The target is a DUF1828 domain-containing protein from Planctomycetota.

Target sequence: MTMGVQSAELLDAVRSRARDAGVFGEDIRIENGMLICPAKNPAAPADYRVTVDDNGVVWVELVTADRWLSESVETDLVHTGDKLNELIDEELADLGWEGDASTFEHFRSDDLLFTFRSPVPDRSPEAVTTWLLAYEQCFRQLGDIDDSGEDD

Starting minibinder sequence: NPYKVIPMTLPVSEEGLTEKEKEEFIERLKEKIKNLSEKDREKFIQMAKYMLEEVKHMRWVYIYVGDYVVIIEIIKKPSRNQ

Predicted starting complex, target first:
Amino acid sequence: MTMGVQSAELLDAVRSRARDAGVFGEDIRIENGMLICPAKNPAAPADYRVTVDDNGVVWVELVTADRWLSESVETDLVHTGDKLNELIDEELADLGWEGDASTFEHFRSDDLLFTFRSPVPDRSPEAVTTWLLAYEQCFRQLGDIDDSGEDD
Amino acid sequence: NPYKVIPMTLPVSEEGLTEKEKEEFIERLKEKIKNLSEKDREKFIQMAKYMLEEVKHMRWVYIYVGDYVVIIEIIKKPSRNQ
């Protein structure tokens, strides 16, 4: 019970910071215990999410139901010269992160979304927002997440 | 390919994995990554433990640490041993 209240306060604080950043689509919301930040101008529906699992671990995620969008990102990760962890680490550094290098995992479930996610090492709203923004900055450049293909 | 690939498979029945099966997979992972740095091994093991709690509904999983990716093909099996 106490974990649920602390998680809700965390998500509210990160939601406010995500809105202020101005990089997401308009419908930034909390649903089912998750912060959902839509990608801006995505090639196919994609959301950045902040979740808290049963062990209290905070996750920052990019999720999509679109197979081709997920495969485009996979292609960039596995078959190009660009390492996502290095790209994420560069964005984290640009945002002032001085902690450990990122790790991430990527999976598809039978009836869940394609997911790219990282555990955030620090549960503070500042750390979680930094990781959320790093994900947005990094994935905007990968796999046609941003359908515009150019600066706005 | 910018990552060094470590392929693994993980058979999963409809009931998911028992705790013994999770432990056995972790031991197989440890053997596959034994030559990596201690820091990278610890990160891989922790990320694998996270995956194992949700694996029942997964088809494949990629875990990325440092210069390595562990690619896990989830092999769906019918009900356990019956």

All structures and binding outcomes here are computed predictions, with none measured by experiment.

What happens when the binder takes two loop edits, Pro2Thr and Met58Leu? Pro2 rests against the target's Thr80, Gly81 and Asp82, and Met58 against its Phe107.

Result: The pair is predicted to be neutral, so the starting design remains the parent sequence, the best so far on which each variant is built. Thr2 shifts to target His79, while Leu58 keeps target Phe107 and adds Ser109.

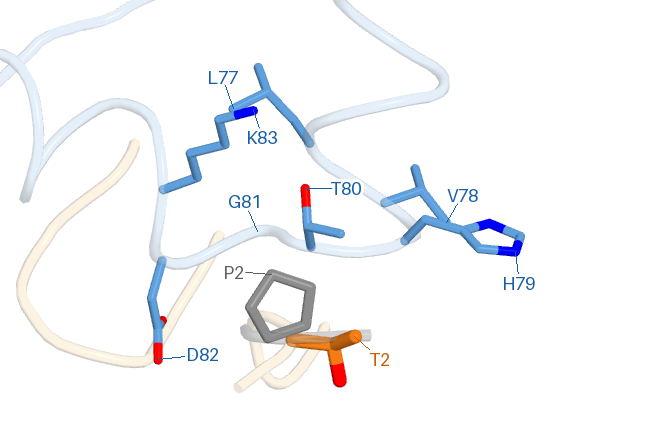
Pro2Thr near target residues Leu77 to Lys83, with the old side chain gray, the new one orange and the target blue. In every panel, a dashed line is a polar contact in that particular model; the text follows the consensus of the predictions, so the two can differ.

How does Met47Lys fare together with Gly66Tyr? Met47, in the binder's second helix, nestles among target Trp59, Phe104, Glu105 and Pro119, while the loop residue Gly66 grazes target Asn85.

Result: The variant ranks far worse and cannot be placed reliably on the target. A charge in a largely nonpolar patch or a bulky ring in the loop could each be responsible.

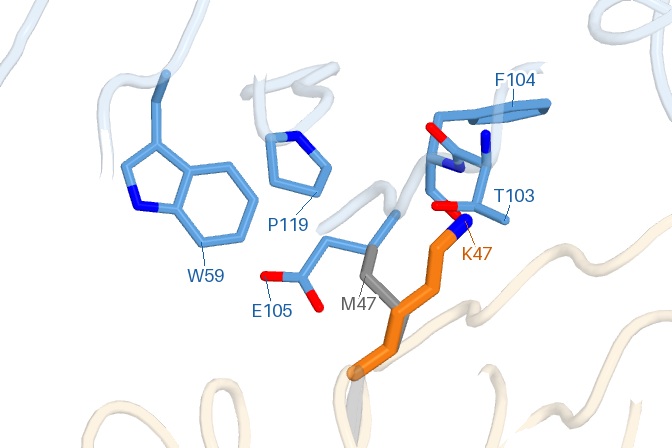
Met47Lys, overlaid on the parent pose, beside target Trp59, Phe104 and Pro119.

What about Gly66Asn alone, putting a modest polar side chain near target Asn85?

Result: It is predicted to diminish binding sharply, and no dependable pose emerges. The loop may need glycine's small size or its unusual backbone angles, which would also fit the variant containing Tyr66.

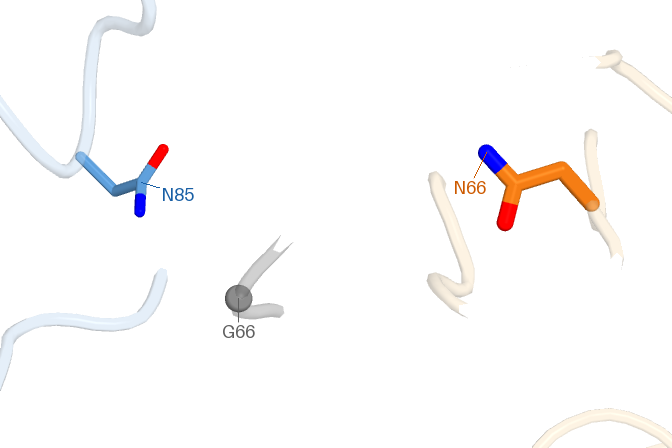
Gly66Asn, overlaid on the parent pose, beside target Asn85.

Does Lys76Leu matter? This lysine, in the binder's third strand, only brushes target Asp110.

Result: The variant ranks about level with the parent sequence and is not kept. Leu76 makes no lasting target contact, suggesting that the lysine contributes little in this design.

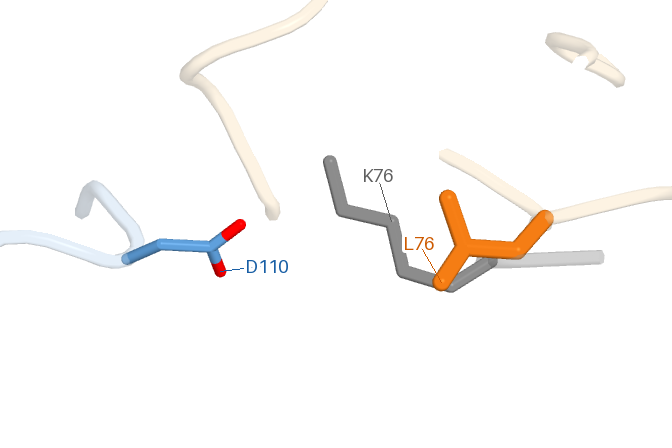
Lys76Leu near target Asp110.

What follows from combining Glu54Arg with Arg59Lys? Glu54, in the second helix, forms a salt bridge with target Arg117. Arg59, in the second strand, forms one with target Asp110 and shares a backbone hydrogen bond with target Arg108.

Result: The combination is predicted to be neutral and is set aside. Arg54 pairs with target Glu105 but sits near the like charge of Arg117, and Lys59 keeps the backbone bond without the salt bridge. Binder Tyr3 and Lys43 gain hydrogen bonds to the target backbone, so gains and losses may cancel.

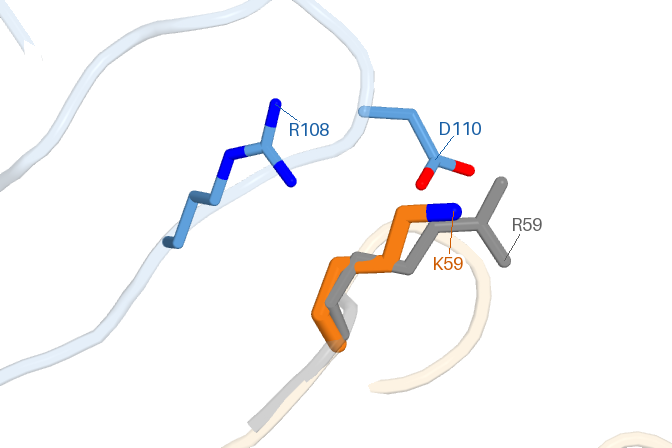
Arg59Lys beside target Arg108 and Asp110.

How does the binder respond to Met47Ile plus Lys76Leu? The first changes the helix residue lying against target Trp59 and Phe104, and the second again removes the lysine near target Asp110.

Result: This variant is far inferior by the score, with no trustworthy placement. Since Lys76Leu alone is neutral, Met47Ile is the likely cause. Isoleucine is hydrophobic too, but it branches close to the backbone and may not fit where flexible methionine does.

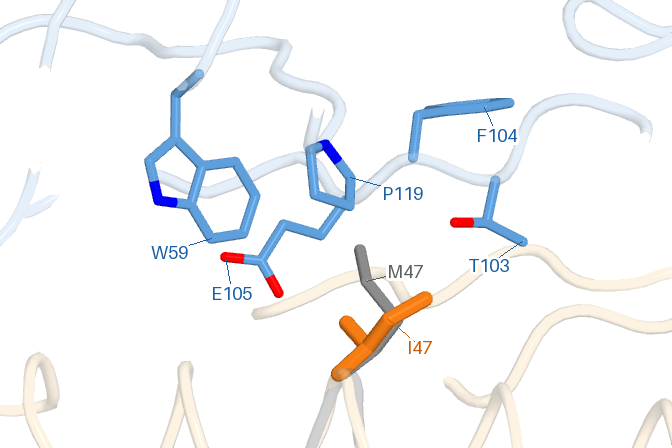
Met47Ile, overlaid on the parent pose, among target Trp59, Phe104 and Pro119.

What does Lys76Met do to the glancing contact with target Asp110?

Result: Predicted binding is essentially unchanged, and the parent sequence stays. Like leucine, methionine finds no steady partner here.

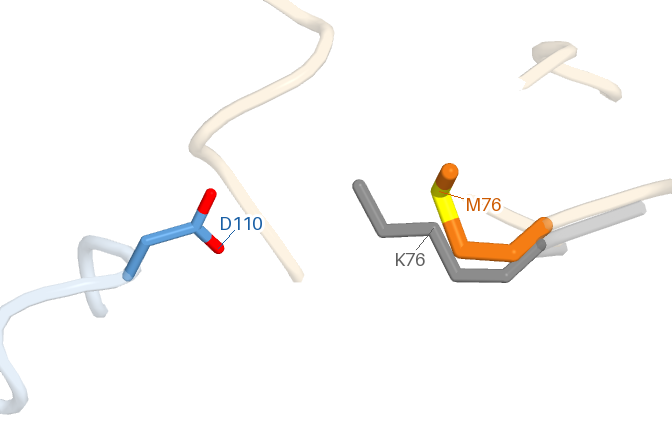
Lys76Met near target Asp110.

What if Met47Gln puts a polar side chain of similar length against target Trp59, Phe104 and Pro119?

Result: The edit is predicted to be deleterious, and the binder's position becomes uncertain. Together with the lysine and isoleucine variants, this suggests that the site prefers a side chain that is both nonpolar and flexible.

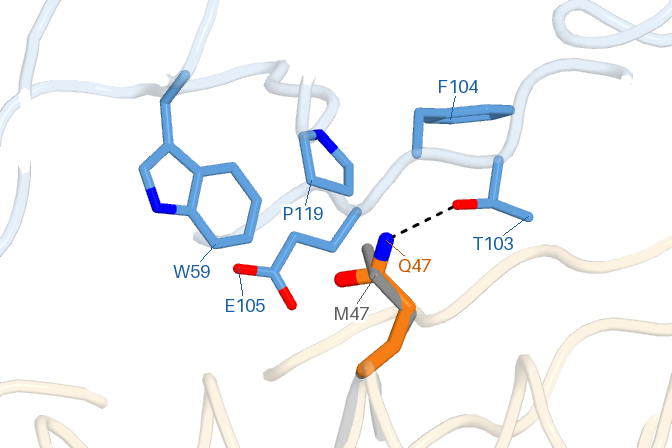
Met47Gln with target Trp59, Phe104, Glu105 and Pro119.

How does Tyr50Arg compare? One helical turn beyond binder Met47, the tyrosine lies against target Val57, Trp59 and Pro119.

Result: It is predicted to boost binding greatly, and this variant becomes the parent sequence. Arg50 contacts target Asp53, Trp59 and Arg117 and forms a salt bridge with target Glu61. Its long stem probably preserves packing while its charged tip suits the nearby acids, outweighing repulsion from Arg117.

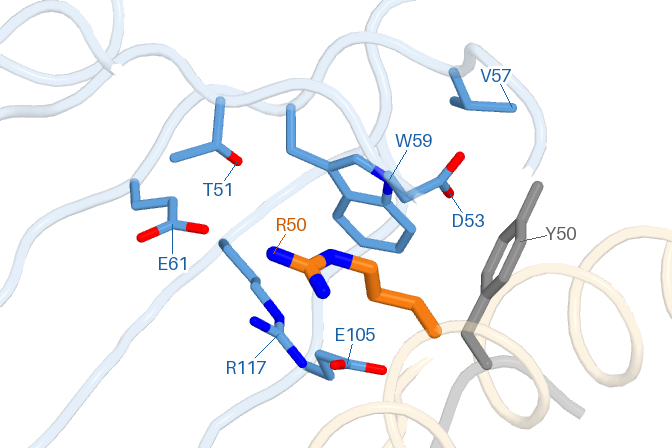
Tyr50Arg among target Asp53, Trp59, Glu61 and Arg117.

What happens when Arg50Glu reverses that charge, near target Glu61 and Arg117?

Result: The variant ranks far worse, with no reliable bound arrangement. Target Asp53 and Glu61 plausibly repel glutamate more than Arg117 attracts it.

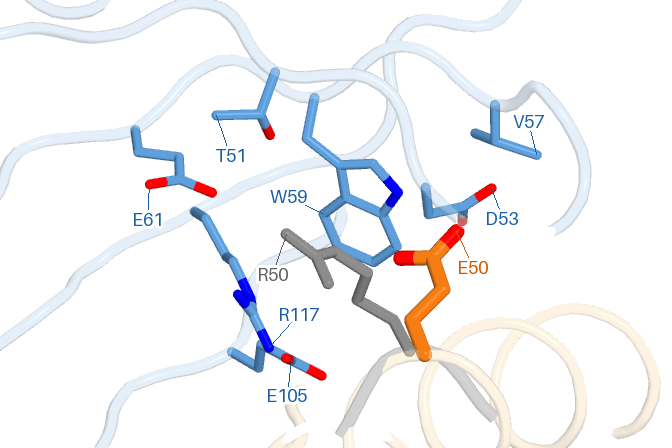
Arg50Glu, overlaid on the parent pose, near target Asp53, Glu61 and Arg117.

What is the effect of His57Lys, at a binder loop position whose backbone hydrogen-bonds to that of target Asp110?

Result: It is predicted to destabilize the complex severely. The backbone bond survives, but binder Trp60 loses its packing against target His106 and Phe107. Histidine may help shape the loop that positions the following strand.

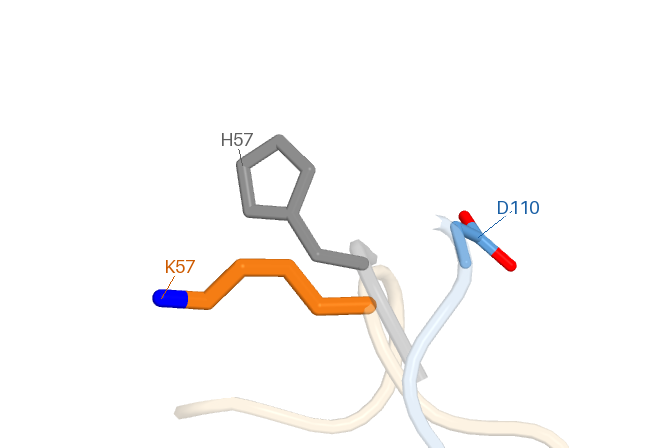
His57Lys beside target Asp110.

Where does Tyr62Asn land? In the current parent sequence, this second-strand tyrosine touches target Glu74 and shares a backbone hydrogen bond with target His106.

Result: It is superior by the score and is carried forward. Asn62 retains only the backbone bond, while binder Asp67 gains packing against target Lys83. A smaller polar residue may let the strand and the loop after it settle more comfortably.

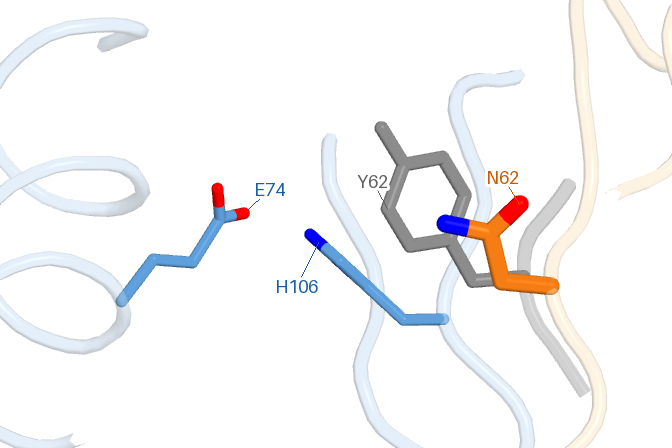
Tyr62Asn with target Glu74 and His106.

Does Met58Val make a difference where the binder loop leans on target Phe107?

Result: The edit is predicted to diminish binding. Val58 still touches Phe107, so the contacts offer no clear explanation. Leucine is tolerated in the earlier paired variant, hinting that valine is too short or branches too near the backbone.

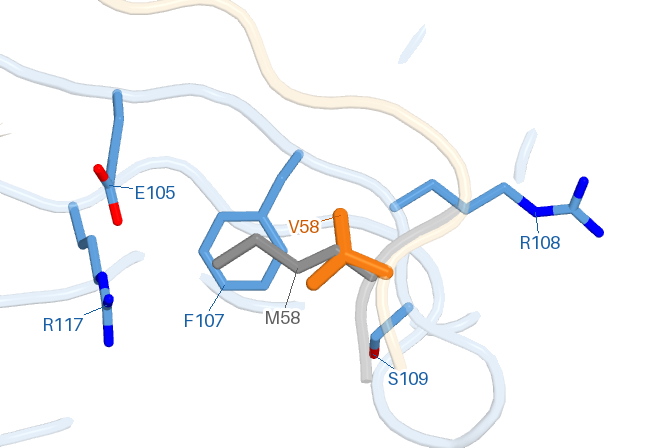
Met58Val near target Phe107, Arg108 and Ser109.

What comes of pairing Lys43Phe with Val61Ala? Lys43, in the second helix, meets target Thr103, and Val61, in the second strand, meets target Phe107.

Result: The variant ranks about the same, and neither edit is kept. Phe43 touches target Asp100 and Thr103, Ala61 only skims target His106 and Phe107, and binder Arg50 gains a salt bridge to target Asp53. The tie could conceal opposing effects.

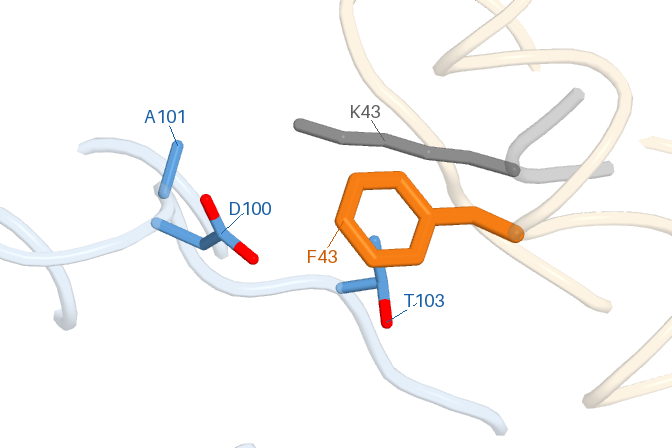
Lys43Phe beside target Asp100, Ala101 and Thr103.

How does Ile63Trp do, at a second-strand position in faint contact with target Phe104 and Glu105?

Result: It is inferior by the score. Trp63 presses against Glu105 and hydrogen-bonds to it, but binder Met47 loses contact with Phe104. The large ring may win its own contacts at the expense of a more valuable one.

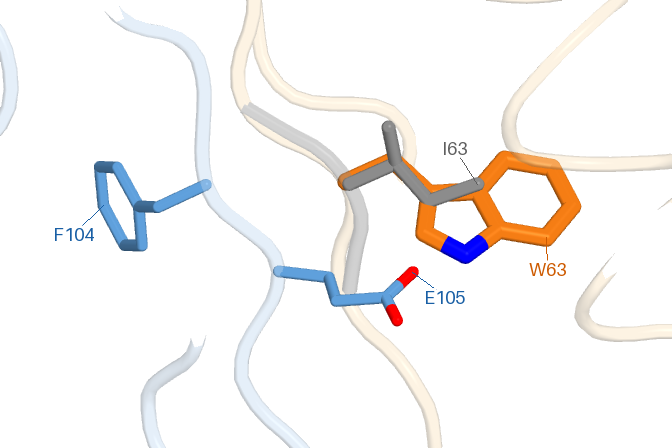
Ile63Trp beside target Phe104 and Glu105.

What does one extra methylene do in Asp67Glu? This loop aspartate packs against target Lys83 and forms a salt bridge with it, close to the like charge of target Glu86.

Result: The edit is predicted to be strongly deleterious. Glu67 loses the salt bridge and hardly contacts Lys83. With the charge unchanged, the likely problem is where the longer side chain puts it.

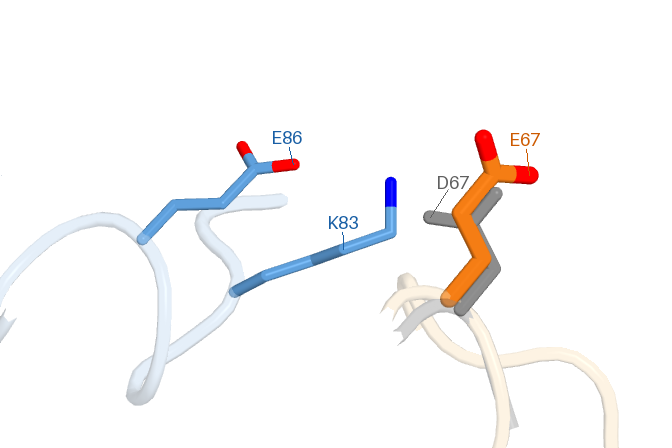
Asp67Glu with target Lys83 and Glu86.

What about Arg59Gln together with Ile71Lys? Arg59 now touches target Arg108 and Asp110, bonding to the backbone of Arg108 while lying near its positive charge. Ile71, in the third strand, has no consistent target contact.

Result: The pair is predicted to stabilize the complex, and both edits enter the parent sequence. Gln59 keeps the backbone bond and packing with Arg108, while Lys71 has no regular target partner. Relief of charge repulsion is a plausible reason, but neither edit is tested alone.

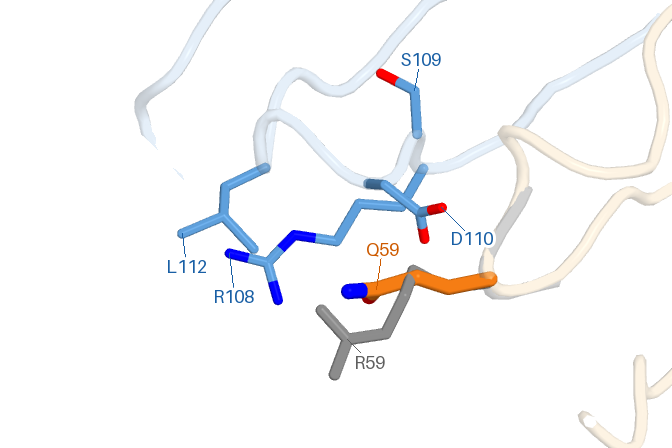
Arg59Gln near target Arg108, Ser109, Asp110 and Leu112.

How does Asn62Leu fare, placing a nonpolar side chain of similar size where the binder's backbone pairs with target His106?

Result: It ranks far worse. The backbone bond remains, but binder Asp67 loses packing against target Lys83, and binder Lys76 loses a salt bridge it now makes with target Asp110. Since asparagine outranks both tyrosine and leucine, this position seems to favor a compact polar residue.

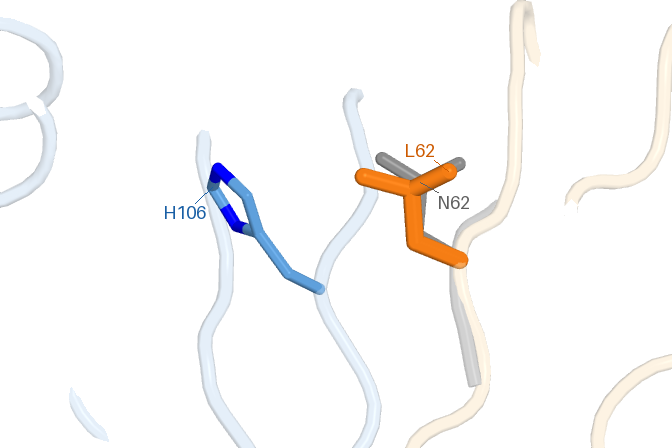
Asn62Leu beside target His106.

The best design overall carries Tyr50Arg, Arg59Gln, Tyr62Asn and Ile71Lys. It ranks far better than the start, and its interface is predicted with confidence.

Final sequence: NPYKVIPMTLPVSEEGLTEKEKEEFIERLKEKIKNLSEKDREKFIQMAKRMLEEVKHMQWVNIYVGDYVVKIEIIKKPSRNQ

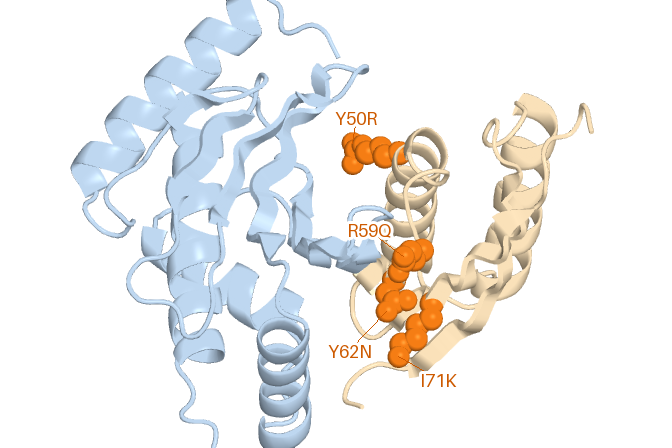
The final complex, with the target pale blue, the binder pale orange and the side chains that differ from the start as orange spheres.

The predictions favor a binder that pairs its backbone with the target's strand, using Gln59, Trp60, Asn62 and Tyr64 to bond with target Arg108, His106 and Phe104. Binder Met58, Trp60 and Val61 add nonpolar packing around target Phe107. Position 62 does best small and polar, and uncharged glutamine at 59 is favored, at least alongside Lys71.

On the binder's helix, the models prefer flexible, nonpolar Met47 against target Phe104 and Pro119, and long, positive Arg50 over target Trp59. In the final model that arginine also touches target Val57 and Pro119 but lacks the Glu61 salt bridge, so its advantage may not rest on one ion pair. In the binder's loops, the favored residues are His57, Gly66 beside target Asn85, and the short acid Asp67 beside target Lys83.

The rankings argue against polar or branched residues at binder position 47, an acid at 50, lysine at 57, valine at 58, leucine at 62, tryptophan at 63, an added side chain at 66 and a longer acid at 67.